# Side-chain replacements in an antibody Fv directed at CyaY

The target was the iron-sulfur cluster assembly protein CyaY from Azotobacter vinelandii.

Target sequence: MSLTEARFHELIDDLQQNVEDVFEDSDLDVDLENSAGVLSVRFENGSQLILSRQEPLRQLWLAARSGGFHFDYDEAGGRWICDASGDSLGELLARVTLEQIGEELEFPEL

Starting Fv, with heavy (HC) and light (LC) chains each numbered sequentially: VH: QVTLVESGGGVVQPGRSLRLSCAFSGFSLSTSAVGVGWIRQAPGKGLEWVAHIYWEDDKYYNPALKSRFTISRDNSKNTLYLQMNSLRAEDTAVYFCARIYWSNDFLFDYWGQGTTVTVSS VL: DIQMTQSPSFLSASVGDRVSITCKASQDIKRYVAWYQQKPGKAPKLLIYYASYLQSGVPDRFSGSGSGTDFTLTISSLQPEDFATYYCQQYYSTPWTFGQGTKLEIK

Predicted complex (target, then binder):
């Protein structure tokens, strides 16, 4: 692991703030809650996205309607990369949001 | 406290149908991050995944069983069902109901005691 | 379908021993393995998920390791209450499948 504990939490805090900003800047009616380092995005149709930090492996975990996704931070690319698919977090967030509520959102490079 | 209680098992002849129920408490299928499912265990054998369901009626089946088994739920009663048709001797097993939860990577974290189904002539 | 093969099928050990149970997947499943404990007449209990994460309430003498195709559950200091059958499960793809089980007897 190349990430220190402090840098890992800084990166997670930054990505969670970026995700909150995307939804807050949208015209979507969503309920955002960040508690104990876990970000929950609840959509009007009752579905949700949950972004949690998993310190032992320095991972971000995304729980979505279609399943659970696990991301490692790629220092060289400055992005979070899914261990199973190779998709970036931004790509996967856009995809699951479209699947769950039918909306096309753009996420920054995450 | 999370609990799950299965019922509806019994002895049936091959070719007949049976409906299992699972009454649960301590959680609700009102969120997309919670599900419930069925796992079975034949006598002296290991575990086999049967099916599971999420709040939005997203259903997933073991392909070997999908043609004969149907999962459903009644959210007003906090109850999960398994309809088993065209039963065969190899369906003889203890049938467990279990919760799926996001925080442990959508794995079966709480289980009922099981209900026994015996298919014999 | 992904097959999960456990070894050994039976294991006998003394209280205080370190024991290990292995599980081999028929294809690369990354870290998508869970481990369950089942005592006679009881439902299974989740111990480990994502190969190495300890479920809440599980004693830290239990640990999991591995990735790809080879996975190990280890009990660092065996206790009398650890007499049980242990199952691995893959959840990389449906159908979700379990190993055939390892029965651990305490001597």
């Amino acid at each position: 692991m190349s990430l220190t504990e402090a840098r890992f939490h800084e990166l997670i805090d930054d990505l969670q703030q970026n995700v909150e900003d995307v939804f807050e800047d949208s015209d979507l009616d969503v309920d955002l809650e960040n508690s104990a380092g876990v970000l929950s995005v609840r959509f009007e149709n009752g579905s949700q996205l949950i972004l949690s930090r998993q310190e032992p492996l320095r991972q971000l975990w995304l729980a979505a309607r279609s399943g659970g996704f696990h991301f490692d931070y790629d220092e060289a690319g400055g992005r979070w990369i899914c261990d199973a698919s190779g998709d970036s977090l931004g790509e996967l967030l856009a995809r699951v949001t479209l699947e769950q509520i039918g909306e096309e959102l753009e996420f920054p490079e995450l | 406290q999370v609990t799950l209680v299965e019922s509806g098992g019994g002895v049936v002849q091959p070719g007949r149908s049976l409906r299992l129920s699972c009454a649960f408490s301590g959680f609700s299928l009102s969120t997309s991050a919670v599900g419930v499912g069925w796992i079975r265990q034949a006598p002296g054998k290991g575990l086999e995944w049967v099916a599971h369901i999420y709040w939005e009626d997203d259903k997933y089946y073991n392909p070997a069983l999908k043609s004969r088994f149907t999962i459903s739920r009644d959210n007003s009663k906090n109850t999960l069902y398994l309809q088993m048709n065209s039963l065969r001797a190899e369906d003889t097993a203890v049938y467990f109901c279990a919760r799926i939860y996001w925080s442990n990577d959508f794995l079966f974290d709480y289980w009922g005691q099981g209900t026994t189904v015996t298919v014999s002539s | 379908d992904i097959q999960m093969t456990q070894s050994p099928s039976f294991l006998s050990a003394s209280v205080g021993d370190r024991v290990s149970i292995t599980c081999k997947a028929s294809q690369d499943i990354k870290r998508y393995v869970a481990w369950y404990q089942q005592k006679p007449g009881k439902a299974p209990k989740l111990l480990i998920y994502y190969a190495s994460y300890l479920q809440s309430g599980v004693p830290d003498r239990f640990s999991g390791s591995g990735s790809g195709t080879d996975f190990t559950l280890t009990i660092s200091s065996l206790q009398p209450e650890d007499f049980a059958t242990y199952y691995c499960q893959q959840y990389y793809s449906t159908p979700w499948t379990f190993g055939q089980g390892t029965k651990l007897e305490i001597k």

All structures were predicted, and every effect described reflects a computed assessment of the interface rather than a measurement.

## The CDR3 and CDR2 loops

Trial 1 combined HC p.Tyr101Thr, HC p.Ser103Gln and LC p.Ser93Tyr, at CDR3 positions that had no persistent contact with CyaY. Predicted stability was essentially unchanged, and the starting Fv remained the reference, meaning the best design so far. None of the new side chains engaged the target either.

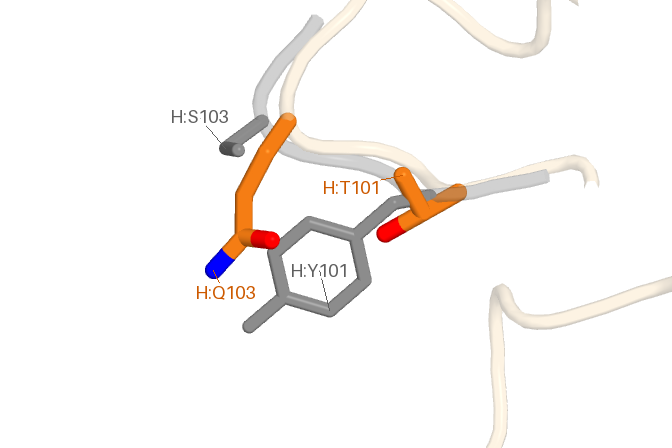
HC p.Tyr101Thr and p.Ser103Gln, with old side chains in gray and new ones in orange; target residues, blue in close-ups, are too distant to appear here. The close-ups each come from a single predicted structure, whose polar contacts are dashed; the text goes by what most predictions agree on, which may be fewer bonds.

Trial 2 paired HC p.Glu56Asp, at a CDR-H2 residue salt-bridged to CyaY Arg65, with LC p.Thr94Tyr, at a noncontacting CDR-L3 position. The pair was predicted to destabilize the complex. HC Asp56 kept the salt bridge and lay against the arginine, while LC Tyr94 found no partner. The shorter acid may have constrained the loop's approach, but its effect could not be separated from that of the tyrosine.

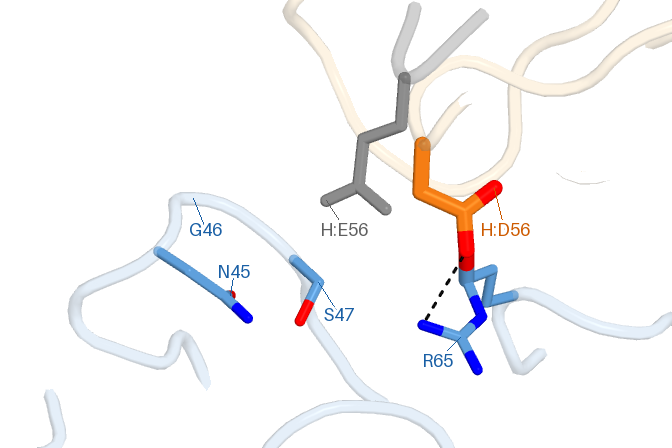
HC p.Glu56Asp beside CyaY Asn45, Gly46, Ser47 and Arg65.

Trial 3 tested LC p.Tyr53Trp in CDR-L2, where the tyrosine rested against CyaY Gln54, Pro56, Leu57 and Trp61. This replacement was predicted to destabilize the complex severely. The Fv could no longer be placed reliably, so its new contacts were unknown. The larger indole probably did not fit a site that accommodated a single ring.

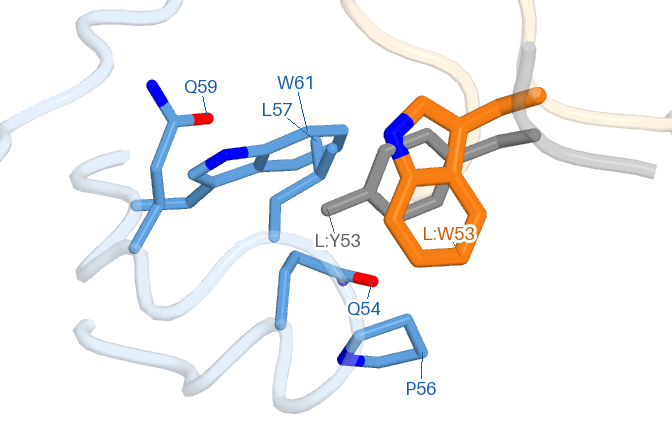
LC p.Tyr53Trp with CyaY Gln54, Pro56, Leu57, Gln59 and Trp61.

Trial 4 introduced HC p.Tyr101Thr and p.Ser103Met, at CDR-H3 positions lacking steady target contact. Together they were predicted to stabilize the complex, and both entered the reference. Neither new residue engaged CyaY, so contacts did not explain the gain; an effect on loop shape was possible. The contrast with trial 1 could have arisen at either HC position 103 or LC position 93.

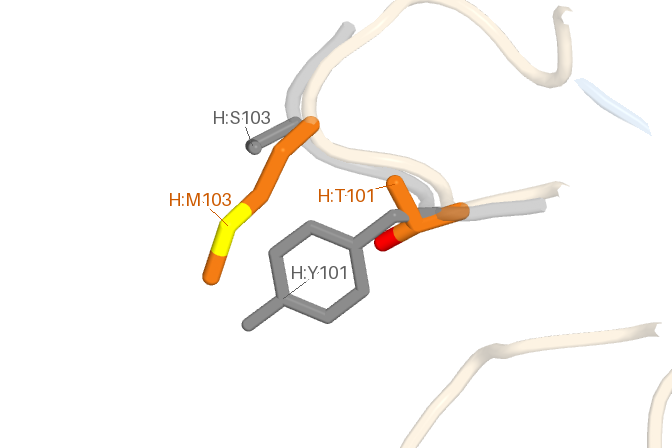
HC p.Tyr101Thr and p.Ser103Met, with no target residue near enough to draw.

## The target surface around Arg65 and His70

Trial 5 comprised HC p.Tyr54Trp and p.Glu56Tyr in CDR-H2 and LC p.Arg31Val in CDR-L1. In the reference, HC Tyr54 leaned on CyaY Arg65, HC Glu56 now only grazed CyaY Ser47, and LC Arg31 lay against CyaY Leu57. Strong destabilization was predicted. No dependable binding geometry emerged. Added bulk and lost negative charge near the target arginine were plausible causes, although no single replacement could be blamed.

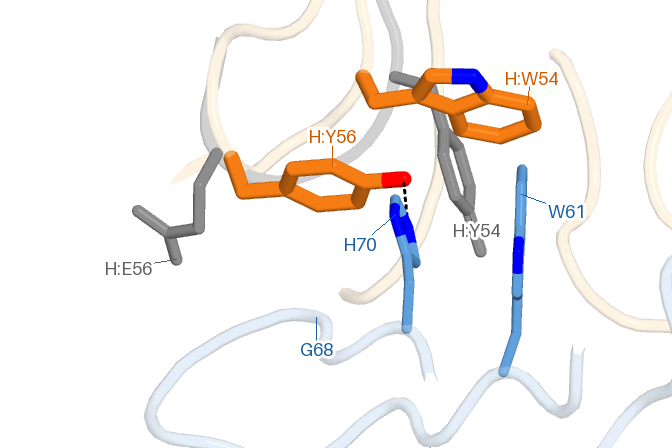
HC p.Glu56Tyr and p.Tyr54Trp with CyaY Trp61, Gly68 and His70, the reference superposed on the variant.

Trial 6 made the replacements HC p.Thr31Glu, LC p.Tyr32Leu and LC p.Tyr92Met. HC Thr31 in CDR-H1 had brushed CyaY Arg42 and Gln48. LC Tyr32 in CDR-L1 had hydrogen-bonded to CyaY His70 and Asp83, and both tyrosines had contacted CyaY Ala84. The set was predicted to destabilize the complex. LC Leu32 scarcely reached the histidine, the other two new residues held no contact, and LC Arg31 left CyaY Leu57. Leucine cannot replace the hydrogen bonds of a phenolic hydroxyl, and these losses probably outweighed new contacts from HC Ser32 and Trp55.

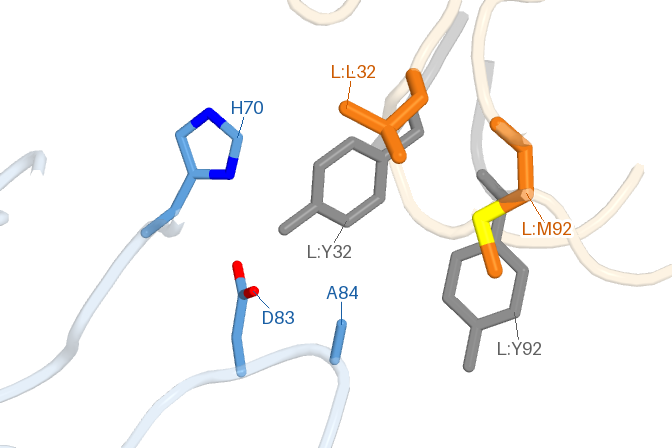
LC p.Tyr32Leu and p.Tyr92Met with CyaY His70, Asp83 and Ala84.

## CDR-H1 and its neighboring loops

Trial 7 combined HC p.Ser32Asn, p.His52Leu and p.Met103Gln. The serine had lightly touched CyaY Gln48, whereas the other two residues had no regular partner. The predicted effect was neutral, and the reference was kept. HC Asn32 hydrogen-bonded to the backbone of CyaY Gly46 and settled against Ser47 and Gln48. Other contacts appeared, but HC Asp58 lost its packing against CyaY Arg65, so gains and losses may have offset each other.

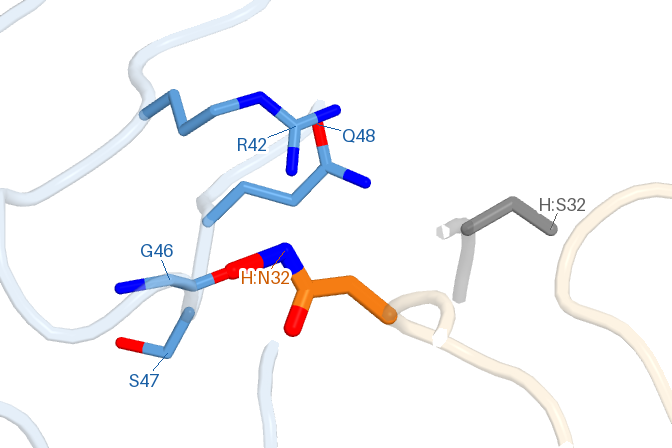
HC p.Ser32Asn with CyaY Arg42, Gly46, Ser47 and Gln48.

Trial 8 introduced HC p.Thr31Asp, p.Met103Gln and p.Tyr110Val. Of the old residues, only the threonine had reached the target, marginally, at Arg42 and Gln48. The combination was predicted to stabilize the complex slightly and became the reference. HC Asp31 formed a salt bridge with CyaY Arg42, while the two CDR-H3 residues stayed out of contact. Charge pairing offered a possible explanation, but this trial did not isolate it.

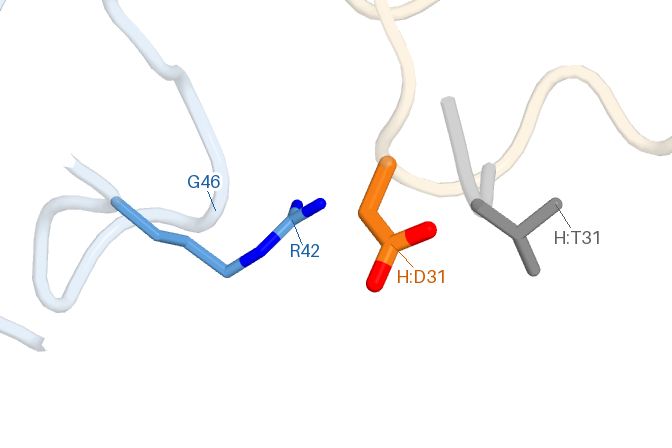
HC p.Thr31Asp with CyaY Arg42 and Gly46.

Trial 9 applied HC p.Asp31Thr alone, reverting the residue paired with CyaY Arg42. Computed stability stayed about the same, and the reference retained aspartate. The salt bridge gave way to glancing contacts, while HC Ser32 gained contact with CyaY Ser47 and a hydrogen bond to the Gln48 backbone. The bridge thus appeared dispensable, perhaps because surface ion pairs often barely repay the cost of shedding water.

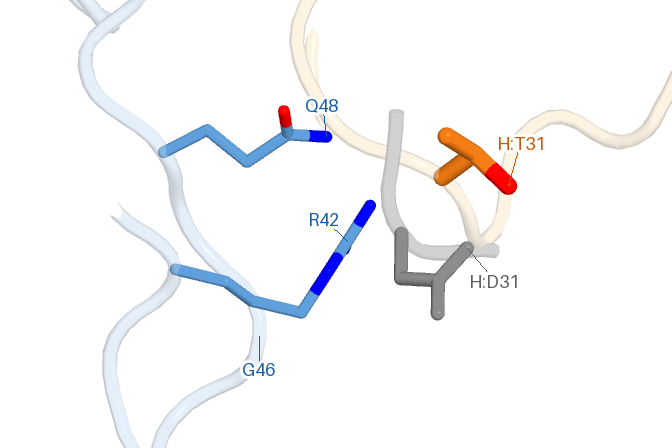
HC p.Asp31Thr with CyaY Arg42, Gly46 and Gln48.

Trial 10 made another reversion, HC p.Val110Tyr, at a CDR-H3 position with no target partner. No appreciable change was predicted, and valine stayed in the reference. The tyrosine likewise made no lasting contact. Neither reversion, therefore, traced the small gain of trial 8 to one residue.

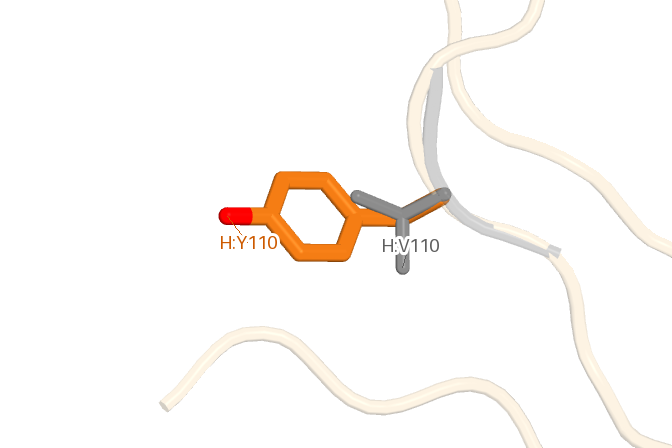
HC p.Val110Tyr, with no target residue within drawing distance.

Trial 11 combined HC p.Asp31Thr, p.Ala33Val and p.Trp55Tyr with LC p.Tyr53Phe. On CyaY, the aspartate had paired with Arg42, the alanine had skimmed Gln48 and Ile50, and the tryptophan had covered Gly46 and Ser47. The LC tyrosine had met CyaY Gln54, Pro56, Leu57 and Trp61. The set was predicted neither to stabilize nor to destabilize the complex appreciably, and it was not adopted.

HC Val33 nestled against CyaY Gln48, Ile50, Ala63 and Ala64, and HC Thr31 made a backbone hydrogen bond with CyaY Arg42. HC Tyr55 still touched CyaY Ser47 and hydrogen-bonded to the Asn45 backbone, while LC Phe53 kept its neighbors except CyaY Pro56. The smaller aromatic rings seemed tolerable, although they may have canceled a benefit from valine.

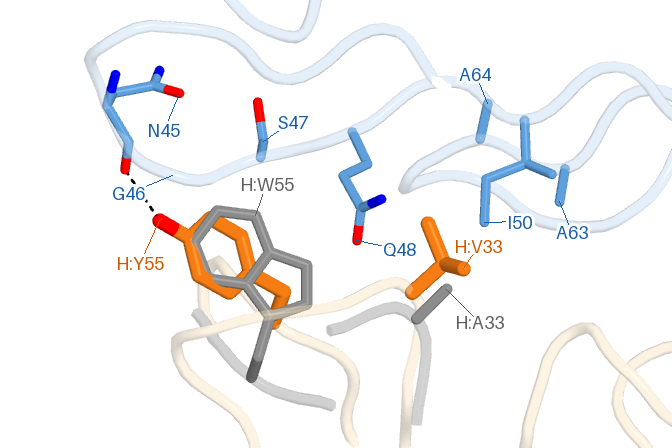
HC p.Trp55Tyr and p.Ala33Val with CyaY Asn45 to Gln48, Ile50, Ala63 and Ala64.

Trial 12 joined HC p.Asp31Thr and p.Ala33Val with HC p.His52Leu. As before, the aspartate had paired with CyaY Arg42, the alanine had only just reached CyaY Gln48 and Ile50, and the CDR-H2 histidine had no steady contact. This variant was predicted to stabilize the complex, and all three replacements were carried forward.

HC Val33 packed against CyaY Ile50 and Ala63, and HC Ser32 regained its hydrogen bond to the CyaY Gln48 backbone. HC Thr31 made only faint contacts, and HC Leu52 none that persisted. Valine plausibly covered a hydrophobic strand surface that alanine was too small to fill. However, each replacement had also appeared in a neutral trial, so the gain could be assigned only to the combination.

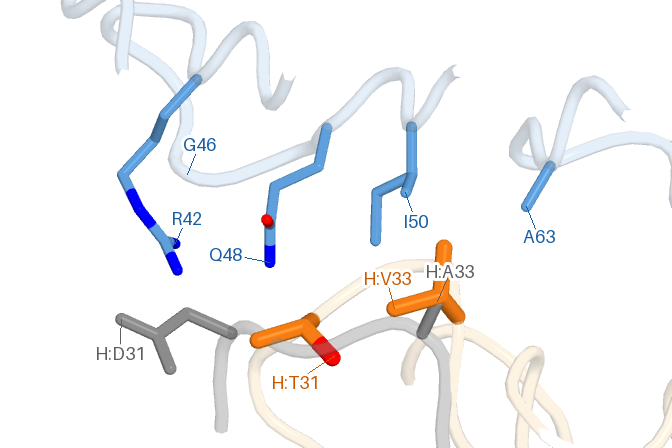
HC p.Ala33Val and p.Asp31Thr with CyaY Arg42, Gly46, Gln48, Ile50 and Ala63.

## The CDR-H2 and CDR-L2 contacts

Trial 13 tested HC p.Trp55Glu, where the indole lay against CyaY Ser47 and Arg65. A large destabilization of the complex was predicted. Glutamate held no contact, despite its potential to pair with arginine. HC Ser32 and Tyr54 also lost their hydrogen bonds to the target backbone, although HC Ser30 gained bonds to CyaY Arg42 and Gln48. Given the tolerance of tyrosine in trial 11, this position probably needed an aromatic face to seat the surrounding loops.

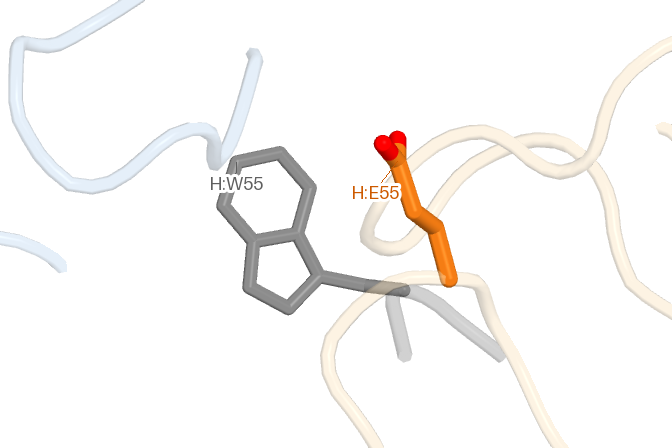
HC p.Trp55Glu, with the reference superposed on the variant and no target residue close enough to draw.

Trial 14 paired HC p.Asp58Tyr with LC p.Tyr50Trp. The aspartate had formed a salt bridge with CyaY Arg65. The tyrosine had sat among CyaY Leu57, Gln59, Trp61 and His70, hydrogen-bonding to Gln59 and Asp83. The pair was predicted to destabilize the complex greatly. Placement of the Fv was too uncertain to assign contacts. Loss of the charge pair, loss of the hydroxyl or crowding by the indole could each have contributed.

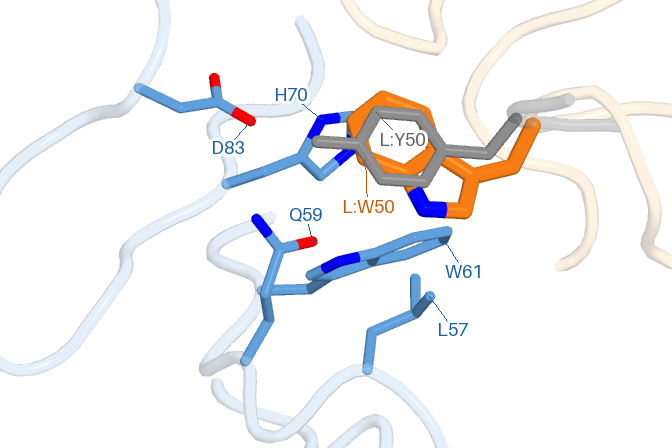
LC p.Tyr50Trp with CyaY Leu57, Gln59, Trp61, His70 and Asp83.

## The whole interface

The best design was that of trial 12, predicted to form a far more stable complex than the starting Fv. It carried HC p.Ala33Val, p.His52Leu, p.Tyr101Thr, p.Ser103Gln and p.Tyr110Val, with the LC unchanged.

Final sequence: VH: QVTLVESGGGVVQPGRSLRLSCAFSGFSLSTSVVGVGWIRQAPGKGLEWVALIYWEDDKYYNPALKSRFTISRDNSKNTLYLQMNSLRAEDTAVYFCARITWQNDFLFDVWGQGTTVTVSS VL: DIQMTQSPSFLSASVGDRVSITCKASQDIKRYVAWYQQKPGKAPKLLIYYASYLQSGVPDRFSGSGSGTDFTLTISSLQPEDFATYYCQQYYSTPWTFGQGTKLEIK

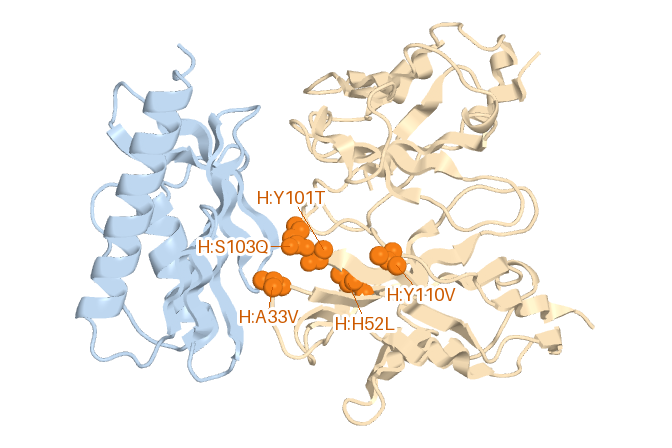
The final complex, with CyaY in pale blue, the Fv in pale orange and side chains that differ from the start as orange spheres.

The predictions favored aromatic contacts on the CyaY surface around Leu57, Trp61 and His70. These came from LC Tyr32 and Tyr50, which also hydrogen-bonded to CyaY Asp83, from LC Tyr49, and from a single ring at LC position 53. HC Asp105 added a hydrogen bond to CyaY His70. The patch around CyaY Ile50 and Ala63 suited hydrophobic side chains, supplied by HC Val33, Trp102 and Phe106. Near CyaY Ser47 and Arg65, the favored arrangement had aromatic residues at HC positions 54 and 55, an acid at HC position 58 and a small polar residue at HC position 32. LC Tyr49 and HC Trp102, Asp105 and Phe106 were never varied, so their roles rested on modelled contacts alone.

The predictions disfavored tryptophan at LC position 53 and glutamate at HC position 55, as well as combinations that enlarged other contacting tyrosines, replaced them with nonaromatic residues or altered the CDR-H2 acids. Extra polar bonds from CDR-H1 brought little predicted benefit. Overall, they favored preserving the aromatic contacts while making modest changes beside them.